Researcher: The surface this binder covers spans helices, strands and loops of an FCD domain-containing protein from Bradyrhizobium. The target sequence, possibly one domain of that protein, is: MGRPMRRNFTLPELEQELFNLHEGAVHRMLRCDYERLFGENDAALGRLRNFAKSHDCVANFAEDAILFRRRLQADRTATPTG

The starting design is an 87-residue minibinder: SILKRSAEELLSIIKNGSQKEVVKNLEKYFTLIESAAISEKKSKKMIKIIRFMKYFIFFLSDYNKEDIAEFIESVDAFLKKVLREIN

The two are predicted to dock like this:
Amino acid sequence: MGRPMRRNFTLPELEQELFNLHEGAVHRMLRCDYERLFGENDAALGRLRNFAKSHDCVANFAEDAILFRRRLQADRTATPTG
Amino acid sequence: SILKRSAEELLSIIKNGSQKEVVKNLEKYFTLIESAAISEKKSKKMIKIIRFMKYFIFFLSDYNKEDIAEFIESVDAFLKKVLREIN
């Protein structure tokens, strides 16, 4: 990475990161990037969840980050919450 | 304080209860915790995190047991941090 200061992550860049995740792997996004890209309200959380699902990921959080976990193939077919 | 009591009660449920019992109580306790944090004039950062977690609860129905456990661990860590800041 050659970026000198801060990066304004874009949605296409995030999509690329999620596309490259192996099954079960996690991509960590800073909360400030989340707030810029999705917003700070309950609608933003809905968009985050739908975005993650469309990229075959589950969004969660830890401390000051949003975690995207690539779903396992078995989890997709089992529908464990349904 | 109400914030302290509410956080301690939820932590006790997390420690002693099943995952289902914990999930059943999350919304109630986060509503109490949010209200108490506002009333006791806690930092904007703390209140923002409480609201984020409160909103997140409504999506847990789509999550598997492992992802729900990760969320609960994050709640546990956050509540312990809140209690240390109060004490």

Modeller: It meets the target through its third and fourth helices and the loop between them. All structures and binding effects here are computed, not measured, and may be mistaken.

Researcher: Binder F59 rests against target L45, G46 and R49. Is F59→E likely to hurt the interaction?

Modeller: Yes, it is predicted to hurt badly, and no reliable bound arrangement emerges. A carboxylate probably suits this largely nonpolar patch poorly, even with target R49 nearby.

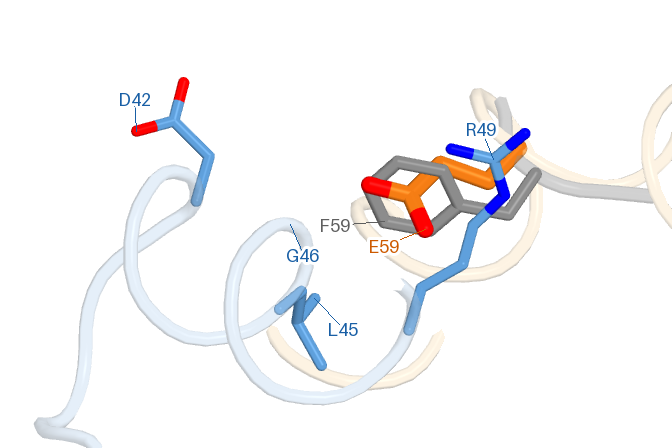
F59→E overlaid on the earlier pose, with the old side chain gray, the new one orange, and target D42, L45, G46 and R49 blue. These views use one predicted model apiece and draw its polar contacts as dashes; only those that persist from model to model count as bonds in the text.

Researcher: In the binder's loop, Y63 touches target V58 and hydrogen-bonds to the backbone of A59. Does Y63→W hurt or help binding?

Modeller: It hurts, by prediction. The binder's placement becomes uncertain, so the contacts offer no explanation.

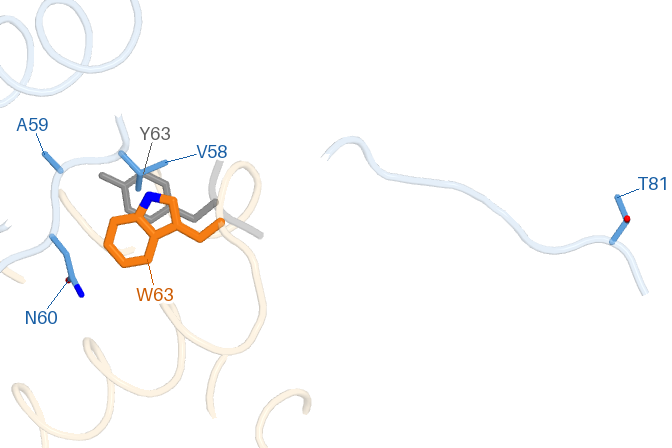
Y63→W beside target V58, A59 and N60.

Researcher: Binder D67, on helix 4, touches target V58, makes a backbone hydrogen bond with N60 and pairs with R69. How does D67→V compare with the start in affinity?

Modeller: It is predicted to fall far short, with no dependable docking. Valine cannot form the salt bridge, which may be the reason.

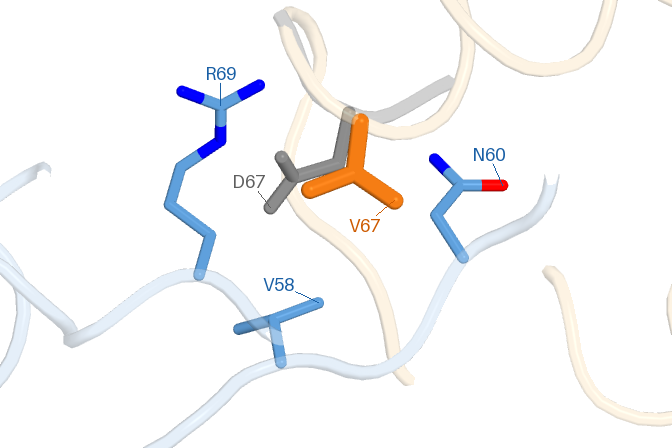
D67→V overlaid on the earlier pose, with target V58, N60 and R69.

Researcher: Back at binder F59, over target L45, G46 and R49, is F59→Q likely to hurt?

Modeller: Yes, predicted binding weakens, though less than with glutamate, and the placement is again unsure. Both polar replacements lose, suggesting this patch needs a hydrophobic partner.

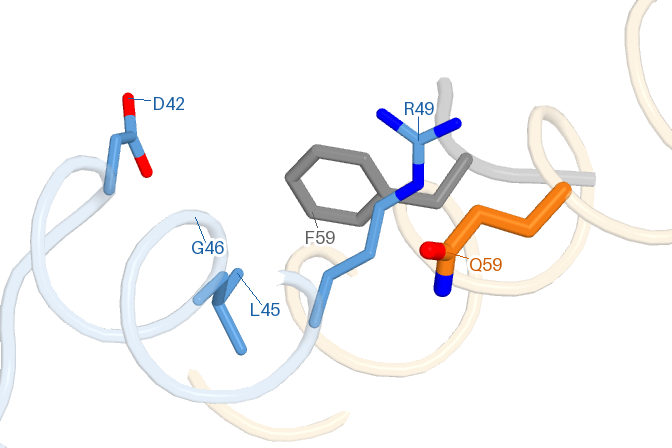
F59→Q beside target L45, G46 and R49.

Researcher: Binder F56, on helix 3, lies against target L45, A59, N60 and F61. Say whether F56→G hurts or helps.

Modeller: It helps greatly in the prediction, making this the best design so far. Glycine only grazes target F61, but its neighbours shift: binder F52 trades target L45 for E63 and A65, and binder M53 moves from target F61 to A62. The ring may have crowded the interface, keeping the helix from settling.

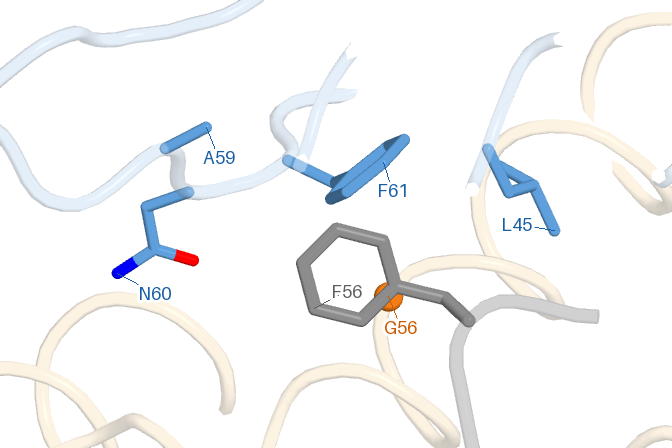
F56→G beside target L45, A59, N60 and F61.

Researcher: With G56 carried forward, binder M53 touches target A62 and E63. How does M53→H compare?

Modeller: Its predicted affinity is far lower. Histidine hardly reaches target E63, binder F52 and F78 lose that residue too, and binder K48 loses its salt bridge to target E40. Flexible methionine probably fits this turn better than a rigid ring.

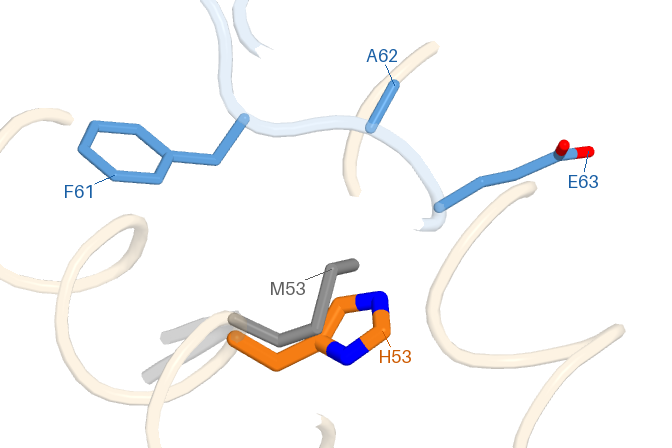
M53→H beside target F61, A62 and E63.

Researcher: Binder S74, on helix 4, shares target A62 with M53. Is M53→Q with S74→N likely to hurt?

Modeller: Yes, the expected loss is large. Both still touch target A62, and glutamine adds a hydrogen bond to its backbone, but the bridge to target E40 disappears again. A polar residue may be a poor substitute for methionine, although the two substitutions cannot be separated.

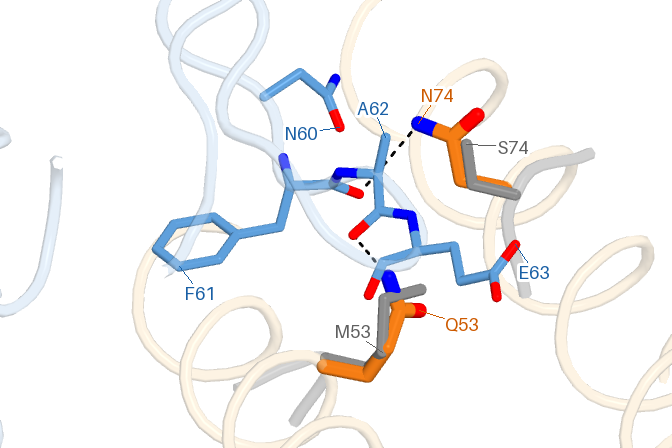
M53→Q and S74→N beside target F61, A62 and E63.

Researcher: Binder F52 nestles among target R31, Y34, F61, E63, A65 and I66. Does F52→I hurt or help?

Modeller: It hurts predicted binding. Isoleucine retains only target R31 and F61, so it seems too small to fill the space the ring occupies.

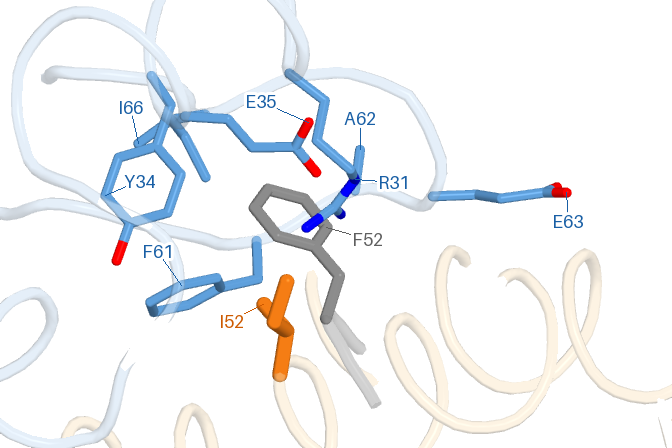
F52→I among target R31, Y34, F61 and I66.

Researcher: Binder Y63 now lies along target V58, A59 and N60, hydrogen-bonding to the last two, while binder D67 holds target N60 and R69. How does Y63→F with D67→Q compare with the best design so far?

Modeller: It falls short in modelled affinity. Phenylalanine keeps the packing without the hydrogen bonds, and glutamine keeps the backbone bond without the salt bridge. Either loss could be responsible.

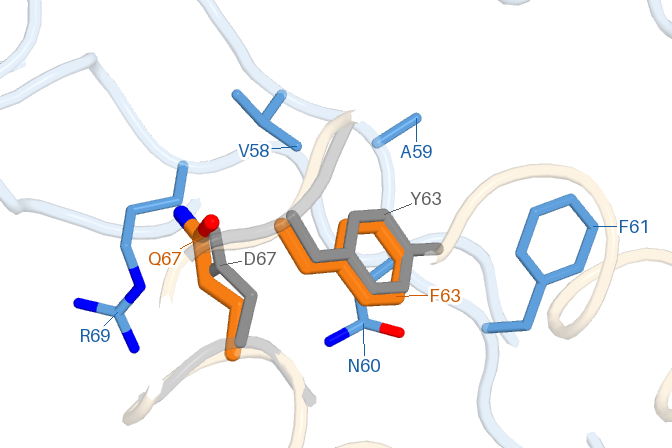
Y63→F and D67→Q beside target V58, A59, N60 and R69.

Researcher: Binder D62 pairs with target R49, and binder F78 leans on target E63. Is D62→E with F78→R likely to hurt?

Modeller: Yes, severely, according to the prediction. Glutamate preserves the salt bridge, but arginine scarcely meets target E63, which also loses binder I49 and F52. Looser packing there may matter, though neither substitution is isolated.

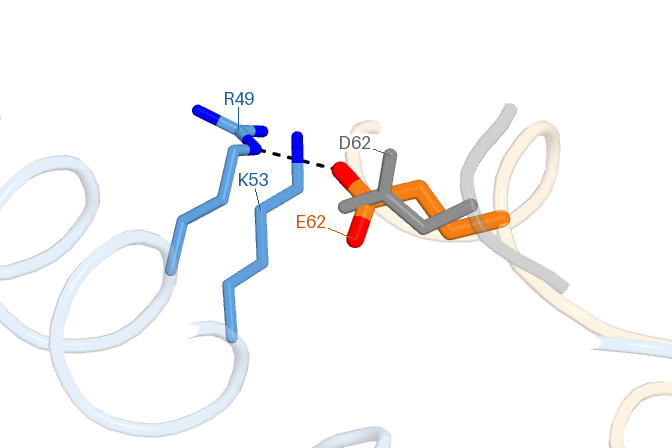
D62→E beside target R49 and K53.

Researcher: Binder F52 sits by target Y34 and I66, while binder F59 now spans target L45, L48, R49, A59 and F61. Say whether F52→D with F59→R hurts or helps.

Modeller: The pair is predicted to hurt greatly, leaving no trustworthy complex. Putting charges into two largely hydrophobic sites is the likely cause.

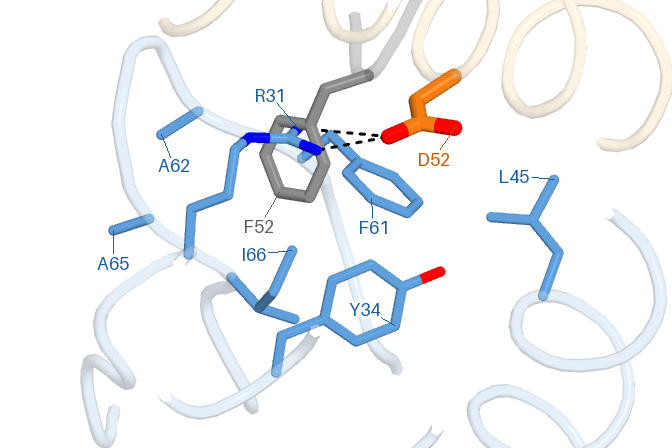
F52→D among target R31, Y34, F61 and I66.

Researcher: Binder I49, on helix 3, touches target E63. How does I49→D compare in affinity?

Modeller: It is predicted to outperform the best design so far, and is carried forward. Aspartate forms a salt bridge with target R31, which apparently outweighs binder F52 losing target E63 and A65.

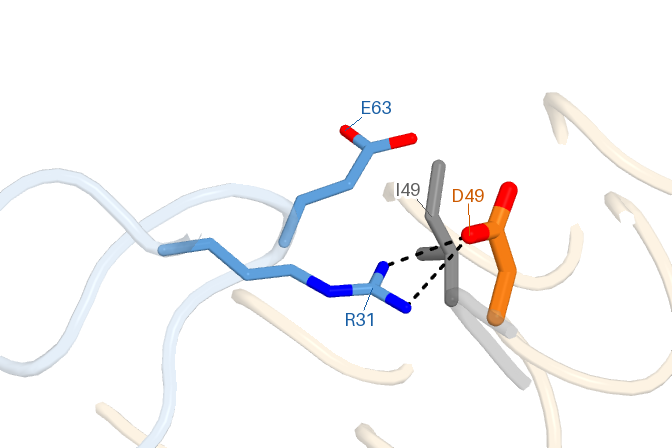
I49→D beside target R31 and E63.

Researcher: That leaves binder F52 against target R31, Y34, F61 and I66. Is F52→Q likely to hurt?

Modeller: Yes, computed binding drops sharply. Glutamine hydrogen-bonds to target R31 and E35 but abandons the other three residues. Salt bridges from binder D49 to target R31 and binder K81 to target E63 also vanish. The new bonds seem a poor exchange for aromatic packing.

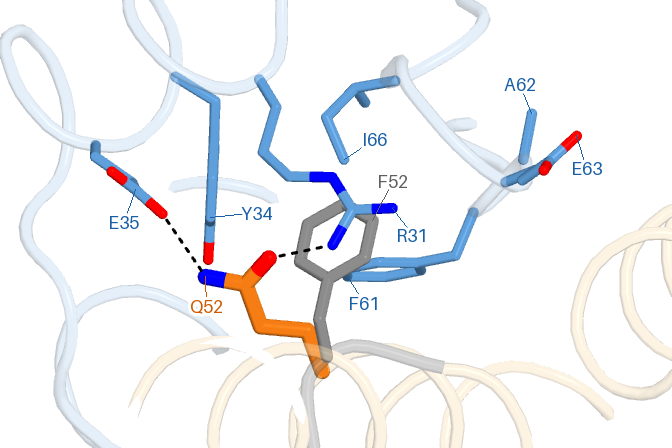
F52→Q among target R31, Y34, E35, F61 and I66.

Researcher: Binder Y63 hydrogen-bonds to target A59 and N60, and binder F71 rests on target F61. Does Y63→W with F71→H hurt or help?

Modeller: Neither, by prediction, so the pair is not kept. Tryptophan bonds to the backbone of target A59 and touches N60, while histidine stays on target F61 and bonds to its backbone. Tryptophan alone fares worse in the starting design, so histidine or the intervening substitutions may compensate.

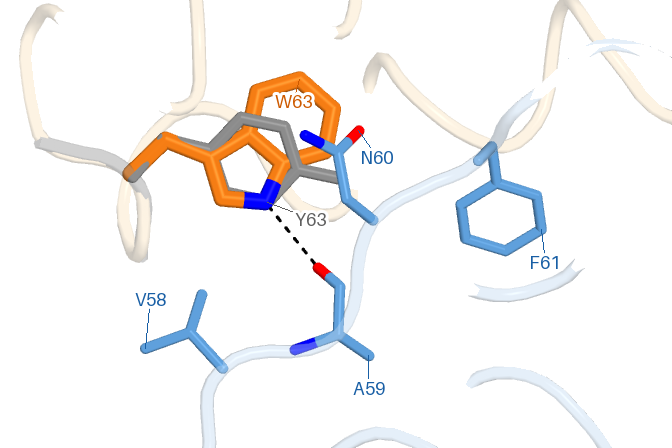
Y63→W beside target V58, A59, N60 and F61.

Researcher: Binder Y55, on helix 3, covers target L45 and F61. How does Y55→I compare?

Modeller: Its expected affinity is lower. Isoleucine touches the same two residues, so the contacts do not explain the loss.

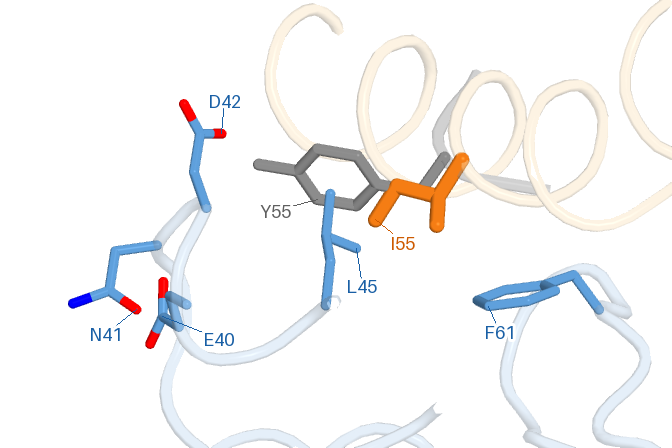
Y55→I beside target D42, L45 and F61.

Researcher: Take binder Y55, on target L45 and F61, together with binder Y63, along target V58 to N60. Is Y55→G with Y63→L likely to hurt?

Modeller: No, it is predicted to help, and both substitutions join the best design so far. Glycine makes little contact, and leucine lies against target V58 and N60. Binder F58 swaps a backbone hydrogen bond with target R49 for packing against L45 and R49, and binder D67 adds packing against target R69. Less bulk may let the neighbours fit more closely, but neither substitution can take the credit alone.

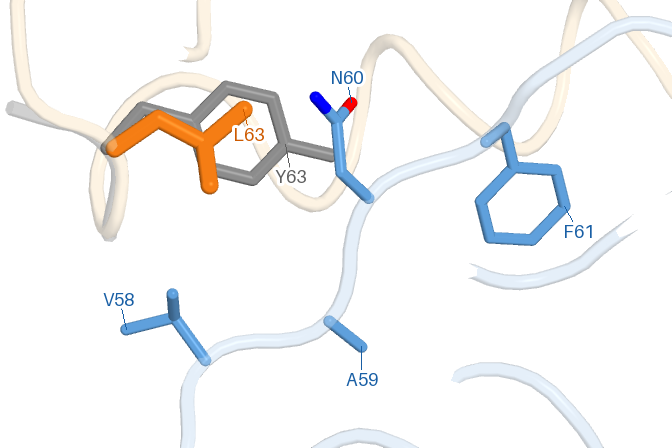
Y63→L beside target V58, A59, N60 and F61.

Researcher: Binder K41, in a loop, has no lasting target contact, and binder F58 touches target L45 and R49. Say whether K41→G with F58→K hurts or helps.

Modeller: Neither, as modelled. Glycine makes no lasting contact either, while the new lysine pairs with target D42 and makes a backbone hydrogen bond with R49, perhaps offsetting the lost packing.

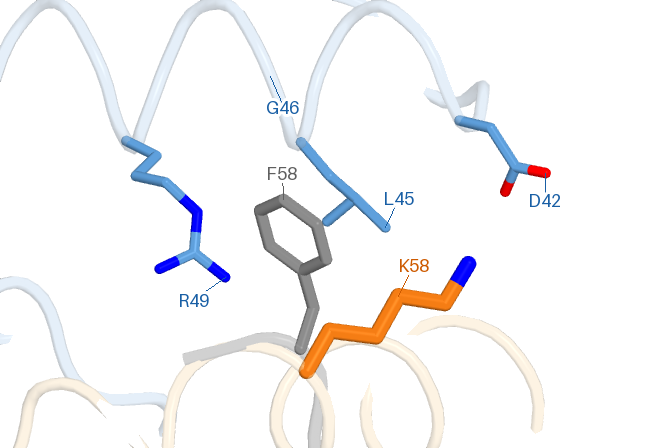
F58→K beside target D42, L45, G46 and R49.

Researcher: How does F58→K alone, replacing that ring on target L45 and R49, compare with the best design so far?

Modeller: It matches it closely in predicted affinity. Here lysine only brushes those residues and forms no salt bridge, suggesting that neither the ring nor the bridge contributes much.

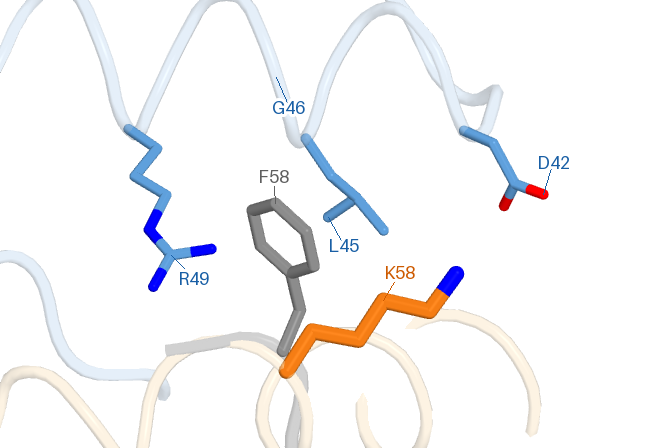
F58→K alone, with target D42, L45, G46 and R49.

Researcher: Is F58→I, at the same contact with target L45 and R49, likely to hurt?

Modeller: No, predicted binding stays about the same, so binder F58 remains. Isoleucine keeps target L45, and binder S61 gains a hydrogen bond to target R49. The position appears tolerant.

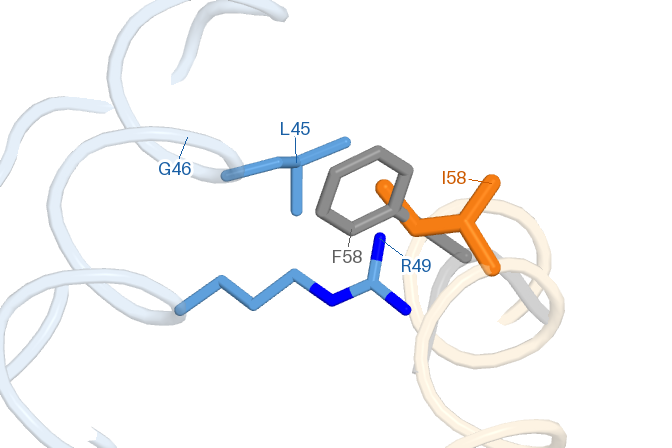
F58→I beside target L45, G46 and R49.

Researcher: Which design is best overall?

Modeller: The one carrying I49→D, Y55→G, F56→G and Y63→L, which is predicted to bind far better than the start and has a confidently modelled interface: SILKRSAEELLSIIKNGSQKEVVKNLEKYFTLIESAAISEKKSKKMIKDIRFMKGGIFFLSDLNKEDIAEFIESVDAFLKKVLREIN

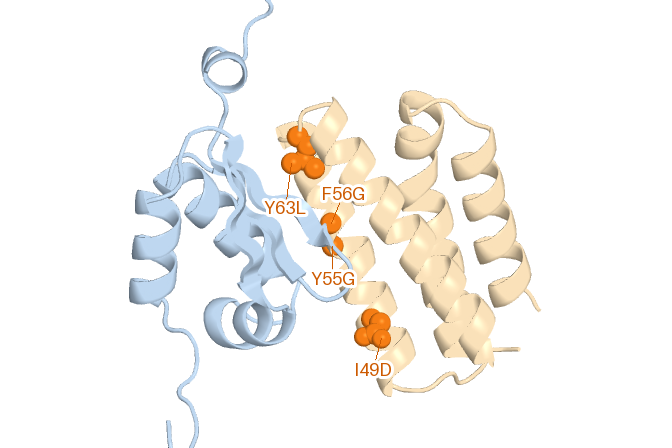
The final complex, with the target pale blue, the binder pale orange, and side chains that differ from the start as orange spheres.

Researcher: What does this target want from a binder?

Modeller: The predictions favor two large hydrophobic anchors: binder F52 among target R31, Y34, F61 and I66, and binder F59 against target L45, L48, R49, A59 and F61. Around them they favor complementary charges, with binder D49, D62 and D67 facing target R31, R49 and R69 respectively. Binder K48 also meets target E35 and E40, and binder K81 meets target E63, though no variant tests those lysines.

Between the binder's anchors, they favor methionine at 53 and glycine at 56, with glycine at 55 when paired with leucine at 63. Position 58 accepts phenylalanine, lysine or isoleucine. They argue against polar or charged anchors, a smaller side chain at 52, histidine at 53, isoleucine at 55, a bulky ring at 56, and giving up the acid at 67.